# Side-chain and backbone requirements of a minibinder for a DapH/DapD/GlmU-related protein

The site on this DapH/DapD/GlmU-related protein from Bacilli consists mostly of short strands and loops, where aliphatic side chains mingle with acidic ones and exposed peptide groups. A binder must cover the nonpolar surface while finding partners for the polar groups it shields from water. Every structure and outcome here is computed, and no binding has been measured.

Target sequence: VLAGVIEPPSAQPVILEDDVLIGANAVVLEGVKIGQGSVVAAGAIVTKDVPPYSVAAGIPAKVIKLIDEKTKSKTEIMQELRQL

Starting minibinder, 94 residues: SSKKYVLPIKDGLGGFAMNGEPIEIKLSPNSVLLIGDDGEAVIIEVKSKESMIKAAAEANKKIPLNPKDPKDYKKKSKELFDLTVKIAEKYAAQ

Predicted complex (target, then binder):
Amino acid sequence: VLAGVIEPPSAQPVILEDDVLIGANAVVLEGVKIGQGSVVAAGAIVTKDVPPYSVAAGIPAKVIKLIDEKTKSKTEIMQELRQL
Amino acid sequence: SSKKYVLPIKDGLGGFAMNGEPIEIKLSPNSVLLIGDDGEAVIIEVKSKESMIKAAAEANKKIPLNPKDPKDYKKKSKELFDLTVKIAEKYAAQ
């Protein structure tokens, strides 16, 4: 059965785990899981799972850094991404 | 066709669930979740992963974000969102 006629059972949901921050204009493809505590930069196109406590950015999105010790605030991370 | 979805966040950063439970959003094949401002998102049908990347690139070329000007950034963010949806839906209709 073609897409748009019947929802095929093979599709995987988008899963957004706890404490995830996704910036505006980000796109998350079907079947992608955004791991706990991760940040997706604004405008990123997420085509693959993002591991926990990671910062993903770009088109296509890549992990550009890890979130150390789980203590850095989401606000600080987003401010850093805007400067890049 | 787009399906509007409201994410459970309030900080204006497009942020997220605080209760320890994952948020699961069911998408059909060849659909994507496009995150807007203020916790809104849409589910849009796309022709392919490649077409979504092209749509996003095309939209960003026409409406480049300037992160150093917060007022302009906020205005352009909405325009970019709408244009990205429009282009992605155009490709899906081909």
């Amino acid at each position: 059965v073609l897409a748009g006629v019947i929802e095929p059972p093979s599709a995987q949901p988008v899963i957004l785990e706890d404490d995830v921050l996704i910036g505006a204009n980000a796109v998350v493809l079907e079947g992608v899981k955004i791991g706990q505590g991760s940040v997706v930069a604004a405008g990123a196109i997420v085509t693959k799972d993002v591991p926990p406590y990671s910062v993903a950015a770009g088109i296509p999105a890549k992990v550009i850094k890890l979130i150390d010790e789980k203590t850095k605030s989401k606000t600080e991370i987003m401010q850093e991404l805007r400067q890049l | 066709s787009s399906k509007k979805y409201v994410l459970p966040i309030k900080d204006g950063l497009g942020g997220f669930a605080m209760n320890g439970e994952p948020i699961e959003i069911k998408l059909s094949p060849n659909s994507v979740l496009l995150i807007g401002d203020d916790g809104e998102a849409v589910i849009i049908e796309v022709k392919s992963k490649e077409s979504m990347i092209k749509a996003a690139a095309e939209a960003n070329k026409k409406i480049p974000l300037n992160p150093k000007d917060p007022k302009d950034y906020k205005k352009k963010s909405k325009e970019l969102f709408d244009l990205t949806v429009k282009i992605a839906e155009k490709y899906a209709a081909q």

Each round edits the best design so far, called the reference. Residues belong to the binder unless assigned to the target.

## Round 1: I35D

I35D is expected to give a much weaker binder and is discarded. In the third strand, I35 packs against target I22 and A26 and pairs its backbone with target N25 and A26. With aspartate, no reliable complex emerges. A short carboxylate side chain probably supports neither the strand nor its packing.

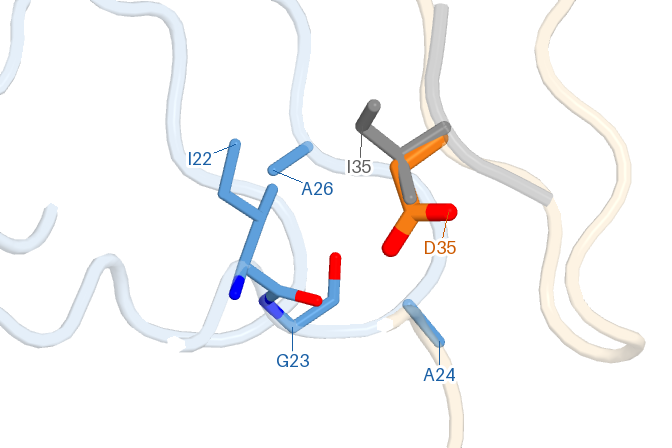
I35D near target I22, G23, A24 and A26, with the old side chain gray, the new one orange and target residues blue. These views use one predicted model apiece and draw its polar contacts as dashes; the text counts only contacts that most of the models share.

## Round 2: L33P

L33P is far inferior by the score and is dropped. L33, also in the third strand, shares a backbone hydrogen bond with target V28, whereas the variant cannot be placed with confidence. Proline lacks both an amide hydrogen and leucine's projecting nonpolar bulk, and either loss could upset the strand.

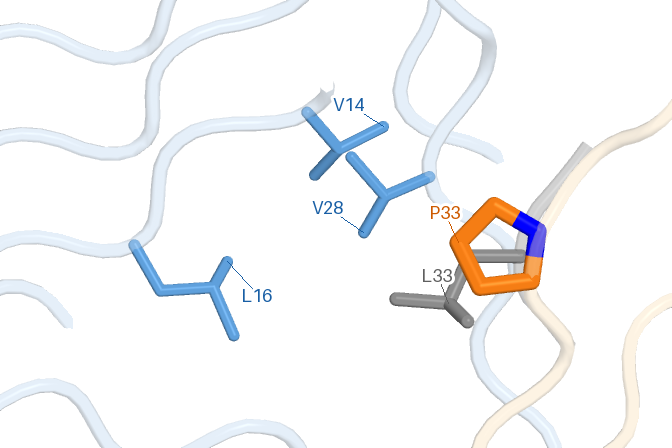
L33P beside target V14, L16 and V28.

## Round 3: F16H

F16H is predicted to be helpful and enters the reference. The loop phenylalanine lies against target V20, L21 and I22. Histidine keeps the contact with target L21, and both touches and hydrogen-bonds to target D19. A polar side chain plausibly suits this acidic border better than a hydrocarbon ring.

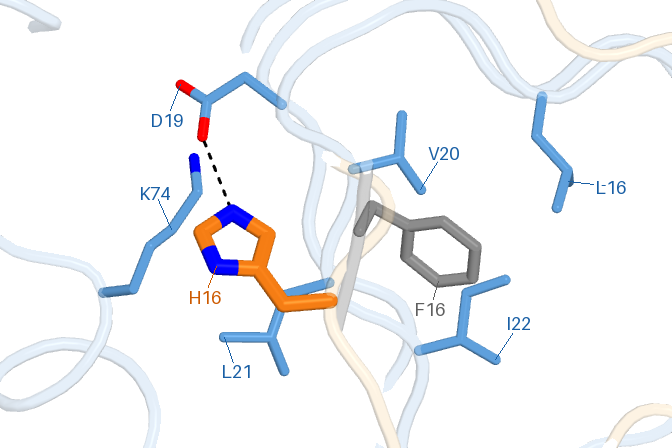
F16H among target L16, D19, V20, L21, I22 and K74.

## Round 4: F81R

F81R is expected to make a weaker binder, so the reference stands. The backbone of F81, in the second helix, hydrogen-bonds to target N25. Arginine makes no lasting contact, and a hydrogen bond from S77 to target N25 also goes. Despite new contacts at H16 and K68, the helix seems less well seated.

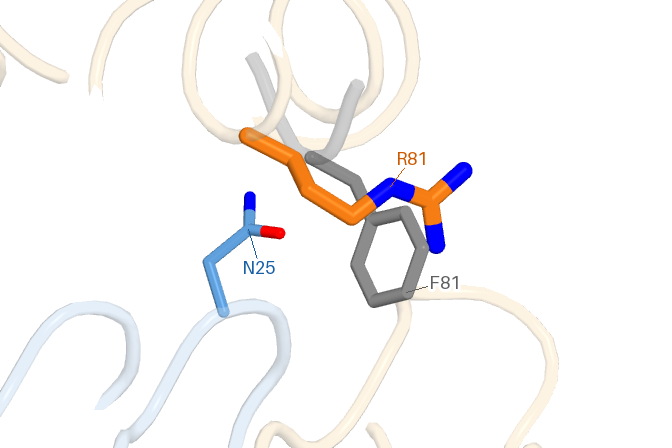
F81R near target N25.

## Round 5: A17D

A17D is predicted to be very harmful and is rejected. A17 pairs its loop backbone with target D19 and V20, but aspartate loses touch with the target. Hydrogen bonds from L13, G15 and H16 vanish too. Repulsion from the acidic target stretch E17–D19 may displace the whole loop.

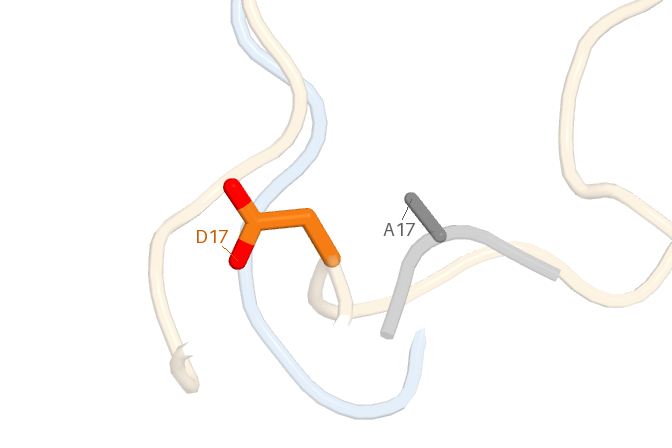
A17D, with the old binder overlaid on the new pose and no target residue near enough to draw.

## Round 6: E24Q and I25F

E24Q with I25F is about level by the score and is not retained. In the second strand, position 24 shifts its contact from target P13 to target I15. F25 preserves the backbone bond to target V14 and the packing on target L16, and adds packing on target V14. Lost hydrogen bonds from S77 and F81 to target N25 may offset that gain.

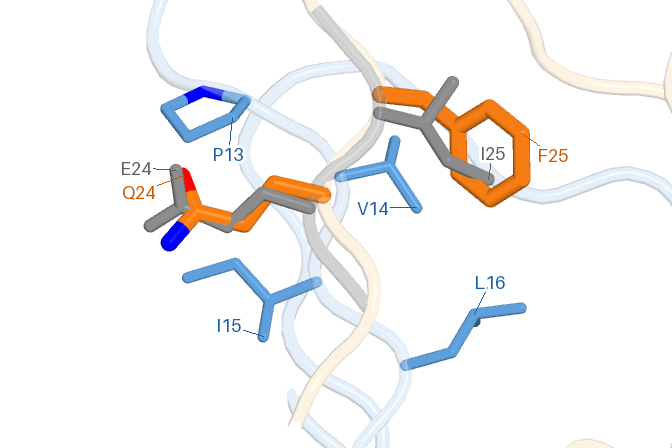
I25F and E24Q alongside target P13, V14, I15 and L16.

## Round 7: A17I and L27M

Together, A17I and L27M are expected to give a stronger binder, and both join the reference. I17 keeps alanine's backbone bonds and adds packing against target V20. Loop residue M27 reaches target P13 as well as the target V14 and E30 that leucine touches. Elsewhere, S31 pairs with target E30 and I53 meets target I45 and I59, although S77 loses a hydrogen bond. Wider nonpolar coverage is a likely cause, but neither edit can be credited alone.

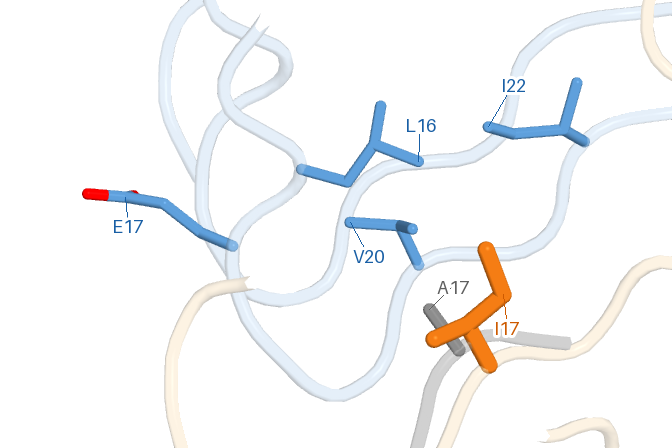
A17I near target L16, E17, V20 and I22.

## Round 8: K49Y

K49Y is predicted to be harmless but brings no gain, so lysine stays. From the first helix, both side chains lie against target L29 and T47. Tyrosine also reaches target I45 while I53 loses it, which suggests that one contact simply replaces another.

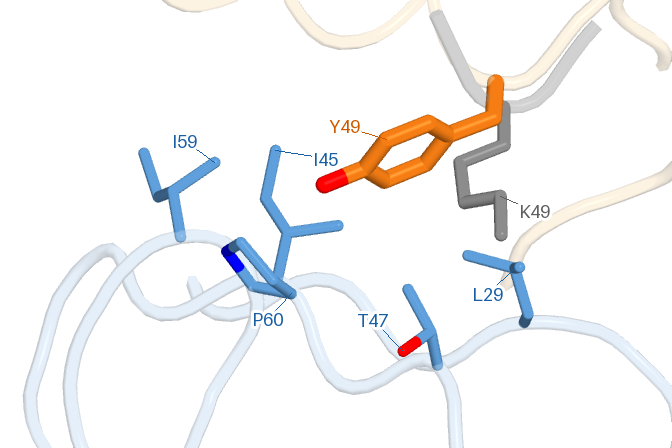
K49Y with target L29, I45, T47, I59 and P60.

## Round 9: L34A

L34A is inferior by the score and is set aside. Leucine, in the third strand, rests against target N25, whereas alanine only grazes target A26 and V27. The methyl group probably leaves a gap, for which a new contact between Y73 and target A42 does not compensate.

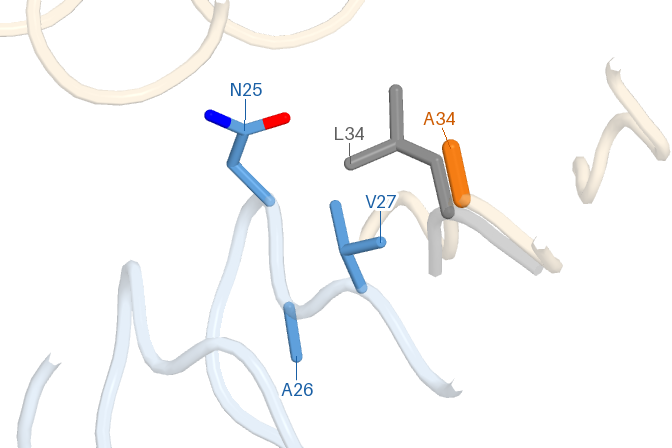
L34A facing target N25, A26 and V27.

## Round 10: L7V

L7V is expected to yield a weaker binder, and leucine remains. This loop residue only brushes target L16, and the shorter valine makes no persistent contact. So small an interface change does not readily explain the result.

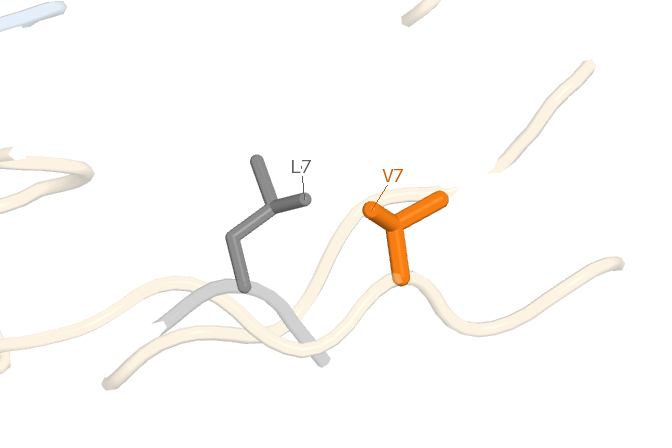
L7V, with the old binder superposed on the new pose and no target residue within drawing range.

## Round 11: M27V and D37E

The pair M27V and D37E is predicted to be harmful and is not kept. Valine still touches target V14 and E30 but misses target P13. In the third strand, D37 lies against target A24, while glutamate only skims target A24 and R82. E24 and I53 lose contacts too. Reduced reach at position 27 may matter, though the two effects are not separable.

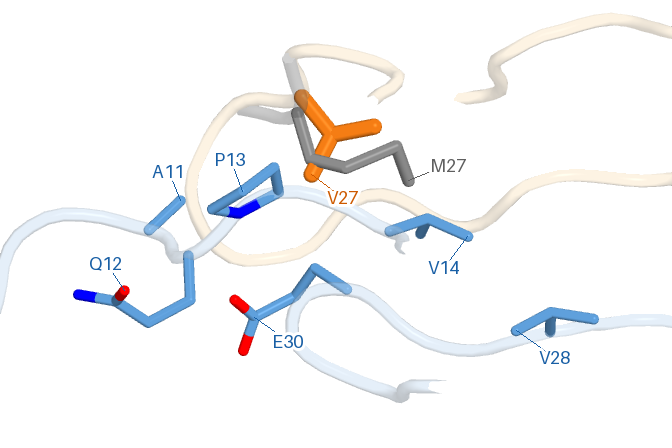
M27V near target A11, Q12, P13, V14, V28 and E30.

## Round 12: I35K

I35K scores about the same as the reference, which is unchanged. Like isoleucine, lysine packs against target I22 and pairs its backbone with target N25 and A26. Unlike aspartate in round 1, it has a long aliphatic stem that can presumably supply the packing while holding its charge clear.

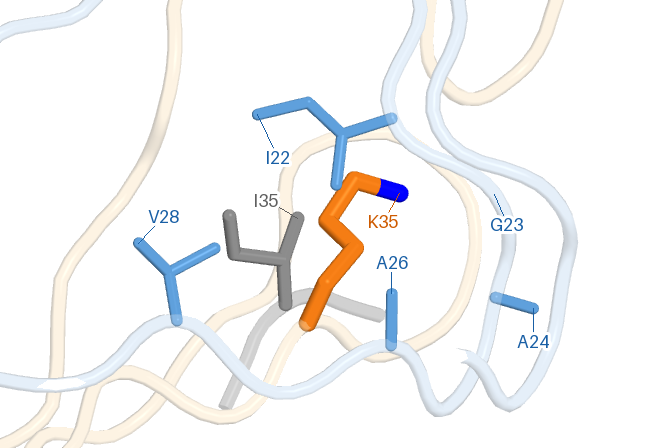
I35K beside target I22, G23, A24, A26 and V28.

## Round 13: I23P and S28K

I23P with S28K is inferior by the score, and both are dropped. P23, in the second strand, keeps a backbone bond to target L16 and adds packing there. Loop position 28 remains in marginal contact with target A11 and E30. The losses fall elsewhere, as H16, M18 and G20 release target K74, D19 and D18, respectively. Proline may distort the preceding loop, but it is not tested alone.

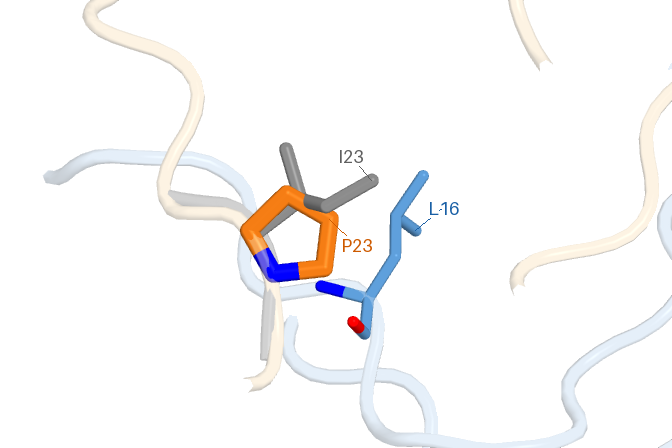
I23P next to target L16.

## Round 14: L34G and D37W

L34G with D37W is expected to make a far weaker binder and is discarded. Glycine gives up leucine's contact with target N25 and scarcely reaches target A26, while tryptophan lies against target A24 as aspartate does. Round 9 suggests that the missing leucine contributes, and glycine may also loosen the strand, but a cost from tryptophan cannot be excluded.

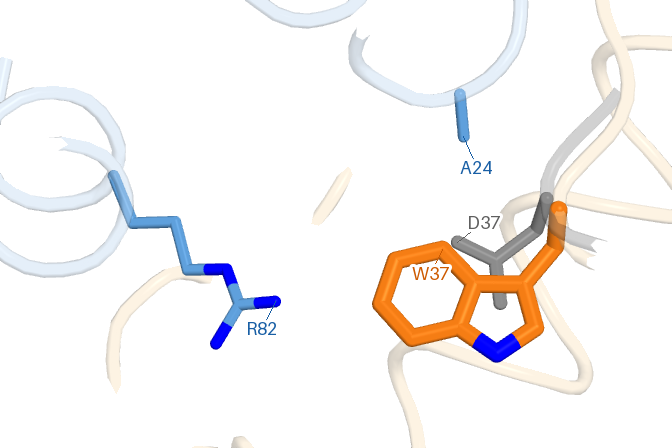
D37W near target A24 and R82.

## Round 15: H16S

H16S is predicted to be harmless, though with no advantage, and histidine stays. Serine forfeits the hydrogen bond to target D19 and the packing on target D19, L21 and K74, making only glancing contact with target V20 and L21. Histidine's contacts thus appear dispensable here, and the gain in round 3 may owe more to removing phenylalanine.

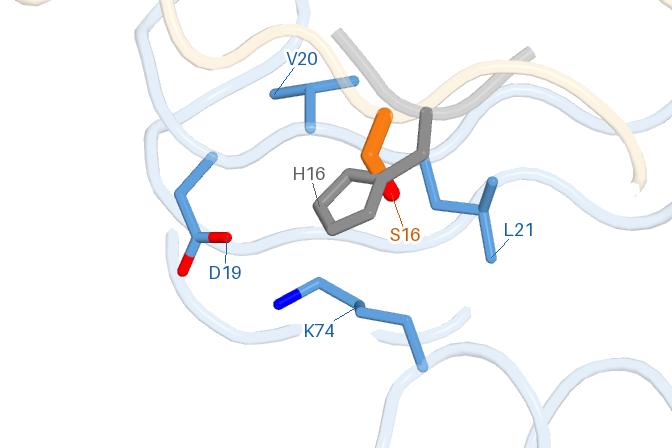
H16S with target D19, V20, L21 and K74.

## Round 16: L80K

L80K leaves the score essentially unchanged and is not adopted. Both side chains extend from the second helix to touch target N25, and S77 regains its hydrogen bond to that residue. Lysine's methylene groups apparently stand in for leucine.

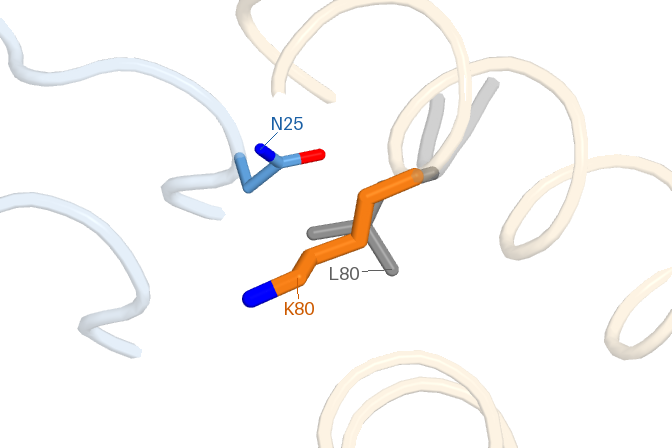
L80K beside target N25.

## Round 17: N60R

N60R is superior by the score and is carried into the reference. Asparagine, in the first helix, has no stable contact with the target. Arginine hydrogen-bonds to the backbone of target N25 and G43 and lies against the latter, while I35 adds packing on target A26. Its long chain probably brings the guanidinium donors to carbonyls that asparagine cannot reach.

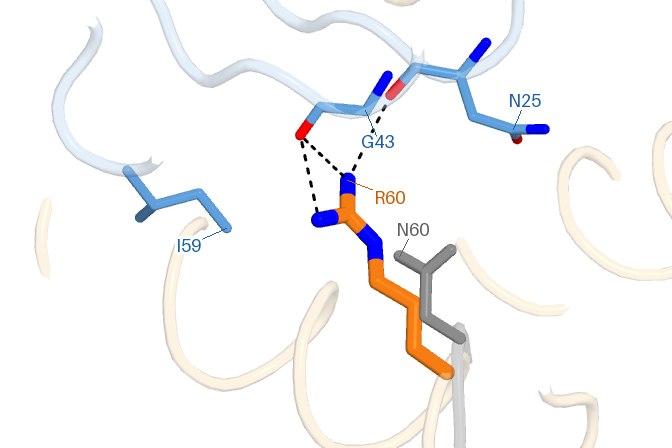
N60R with target N25, G43 and I59.

## Round 18: H16S and M27A

Combined, H16S and M27A are predicted to be very harmful and are rejected. Serine trades histidine's contacts for a backbone bond to target I22, and I17 loses its pairing with target D19 and V20. Alanine keeps only target E30, abandoning target P13 and V14. Since H16S alone is neutral on the previous reference, suspicion falls on M27A or on the combination.

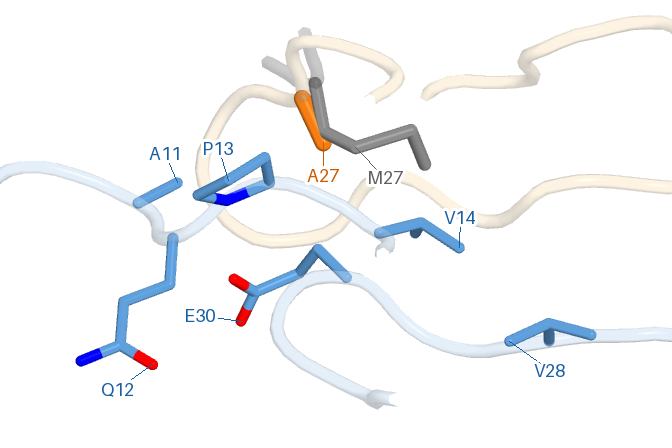
M27A near target A11, Q12, P13, V14, V28 and E30.

## Round 19: L33R

L33R is expected to give a much weaker binder, so the reference holds. Leucine pairs its backbone with target V28, but arginine yields no trustworthy pose. Because arginine retains the amide hydrogen that proline lacks, the side chain itself seems to matter, perhaps through a nonpolar setting that cannot accommodate a charge.

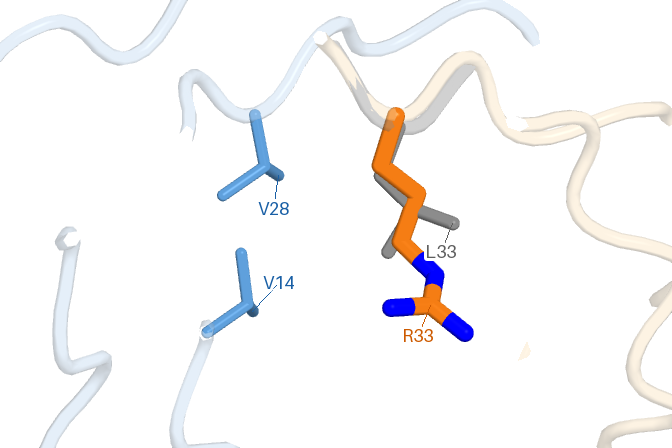
L33R beside target V14 and V28.

## What the target asks of a binder

The best design, from round 17, carries F16H, A17I, L27M and N60R. It is far superior to the start by the score, and its interface is predicted with confidence.

Final sequence: SSKKYVLPIKDGLGGHIMNGEPIEIKMSPNSVLLIGDDGEAVIIEVKSKESMIKAAAEARKKIPLNPKDPKDYKKKSKELFDLTVKIAEKYAAQ

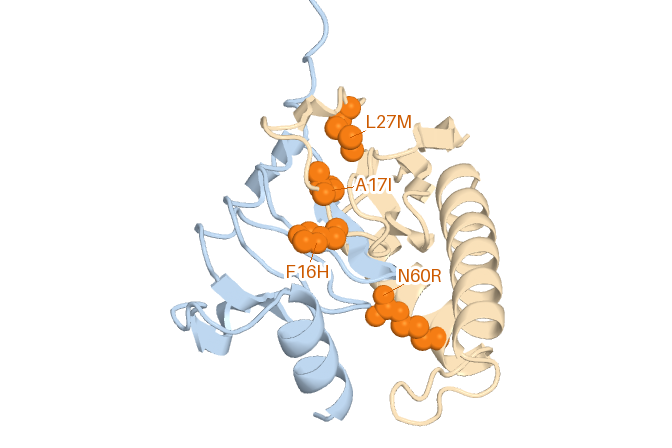
The final complex, with the target pale blue, the binder pale orange and side chains that differ from the start as orange spheres.

The predictions favor a binder that pairs backbone with backbone along the site: G15 and I17 with target I22, D19 and V20; I23 and I25 with target L16 and V14; and S31, L33 and I35 with target E30, V28, N25 and A26. Around this framework they favor leucine at 7, 33 and 34, an aliphatic stem at 35, and isoleucine at 17 together with methionine at 27. A polar residue suits position 16, arginine at 60 reaches the backbone of target N25 and G43, and phenylalanine is preferred to arginine at 81. Positions 49 and 80 accept the alternatives tried.

They disfavor aspartate at 17 or 35, proline or arginine at 33, and shorter side chains at 7 and 34. Shortening position 27 and placing proline at 23 also look unfavorable, although those edits are seen only in combination with others.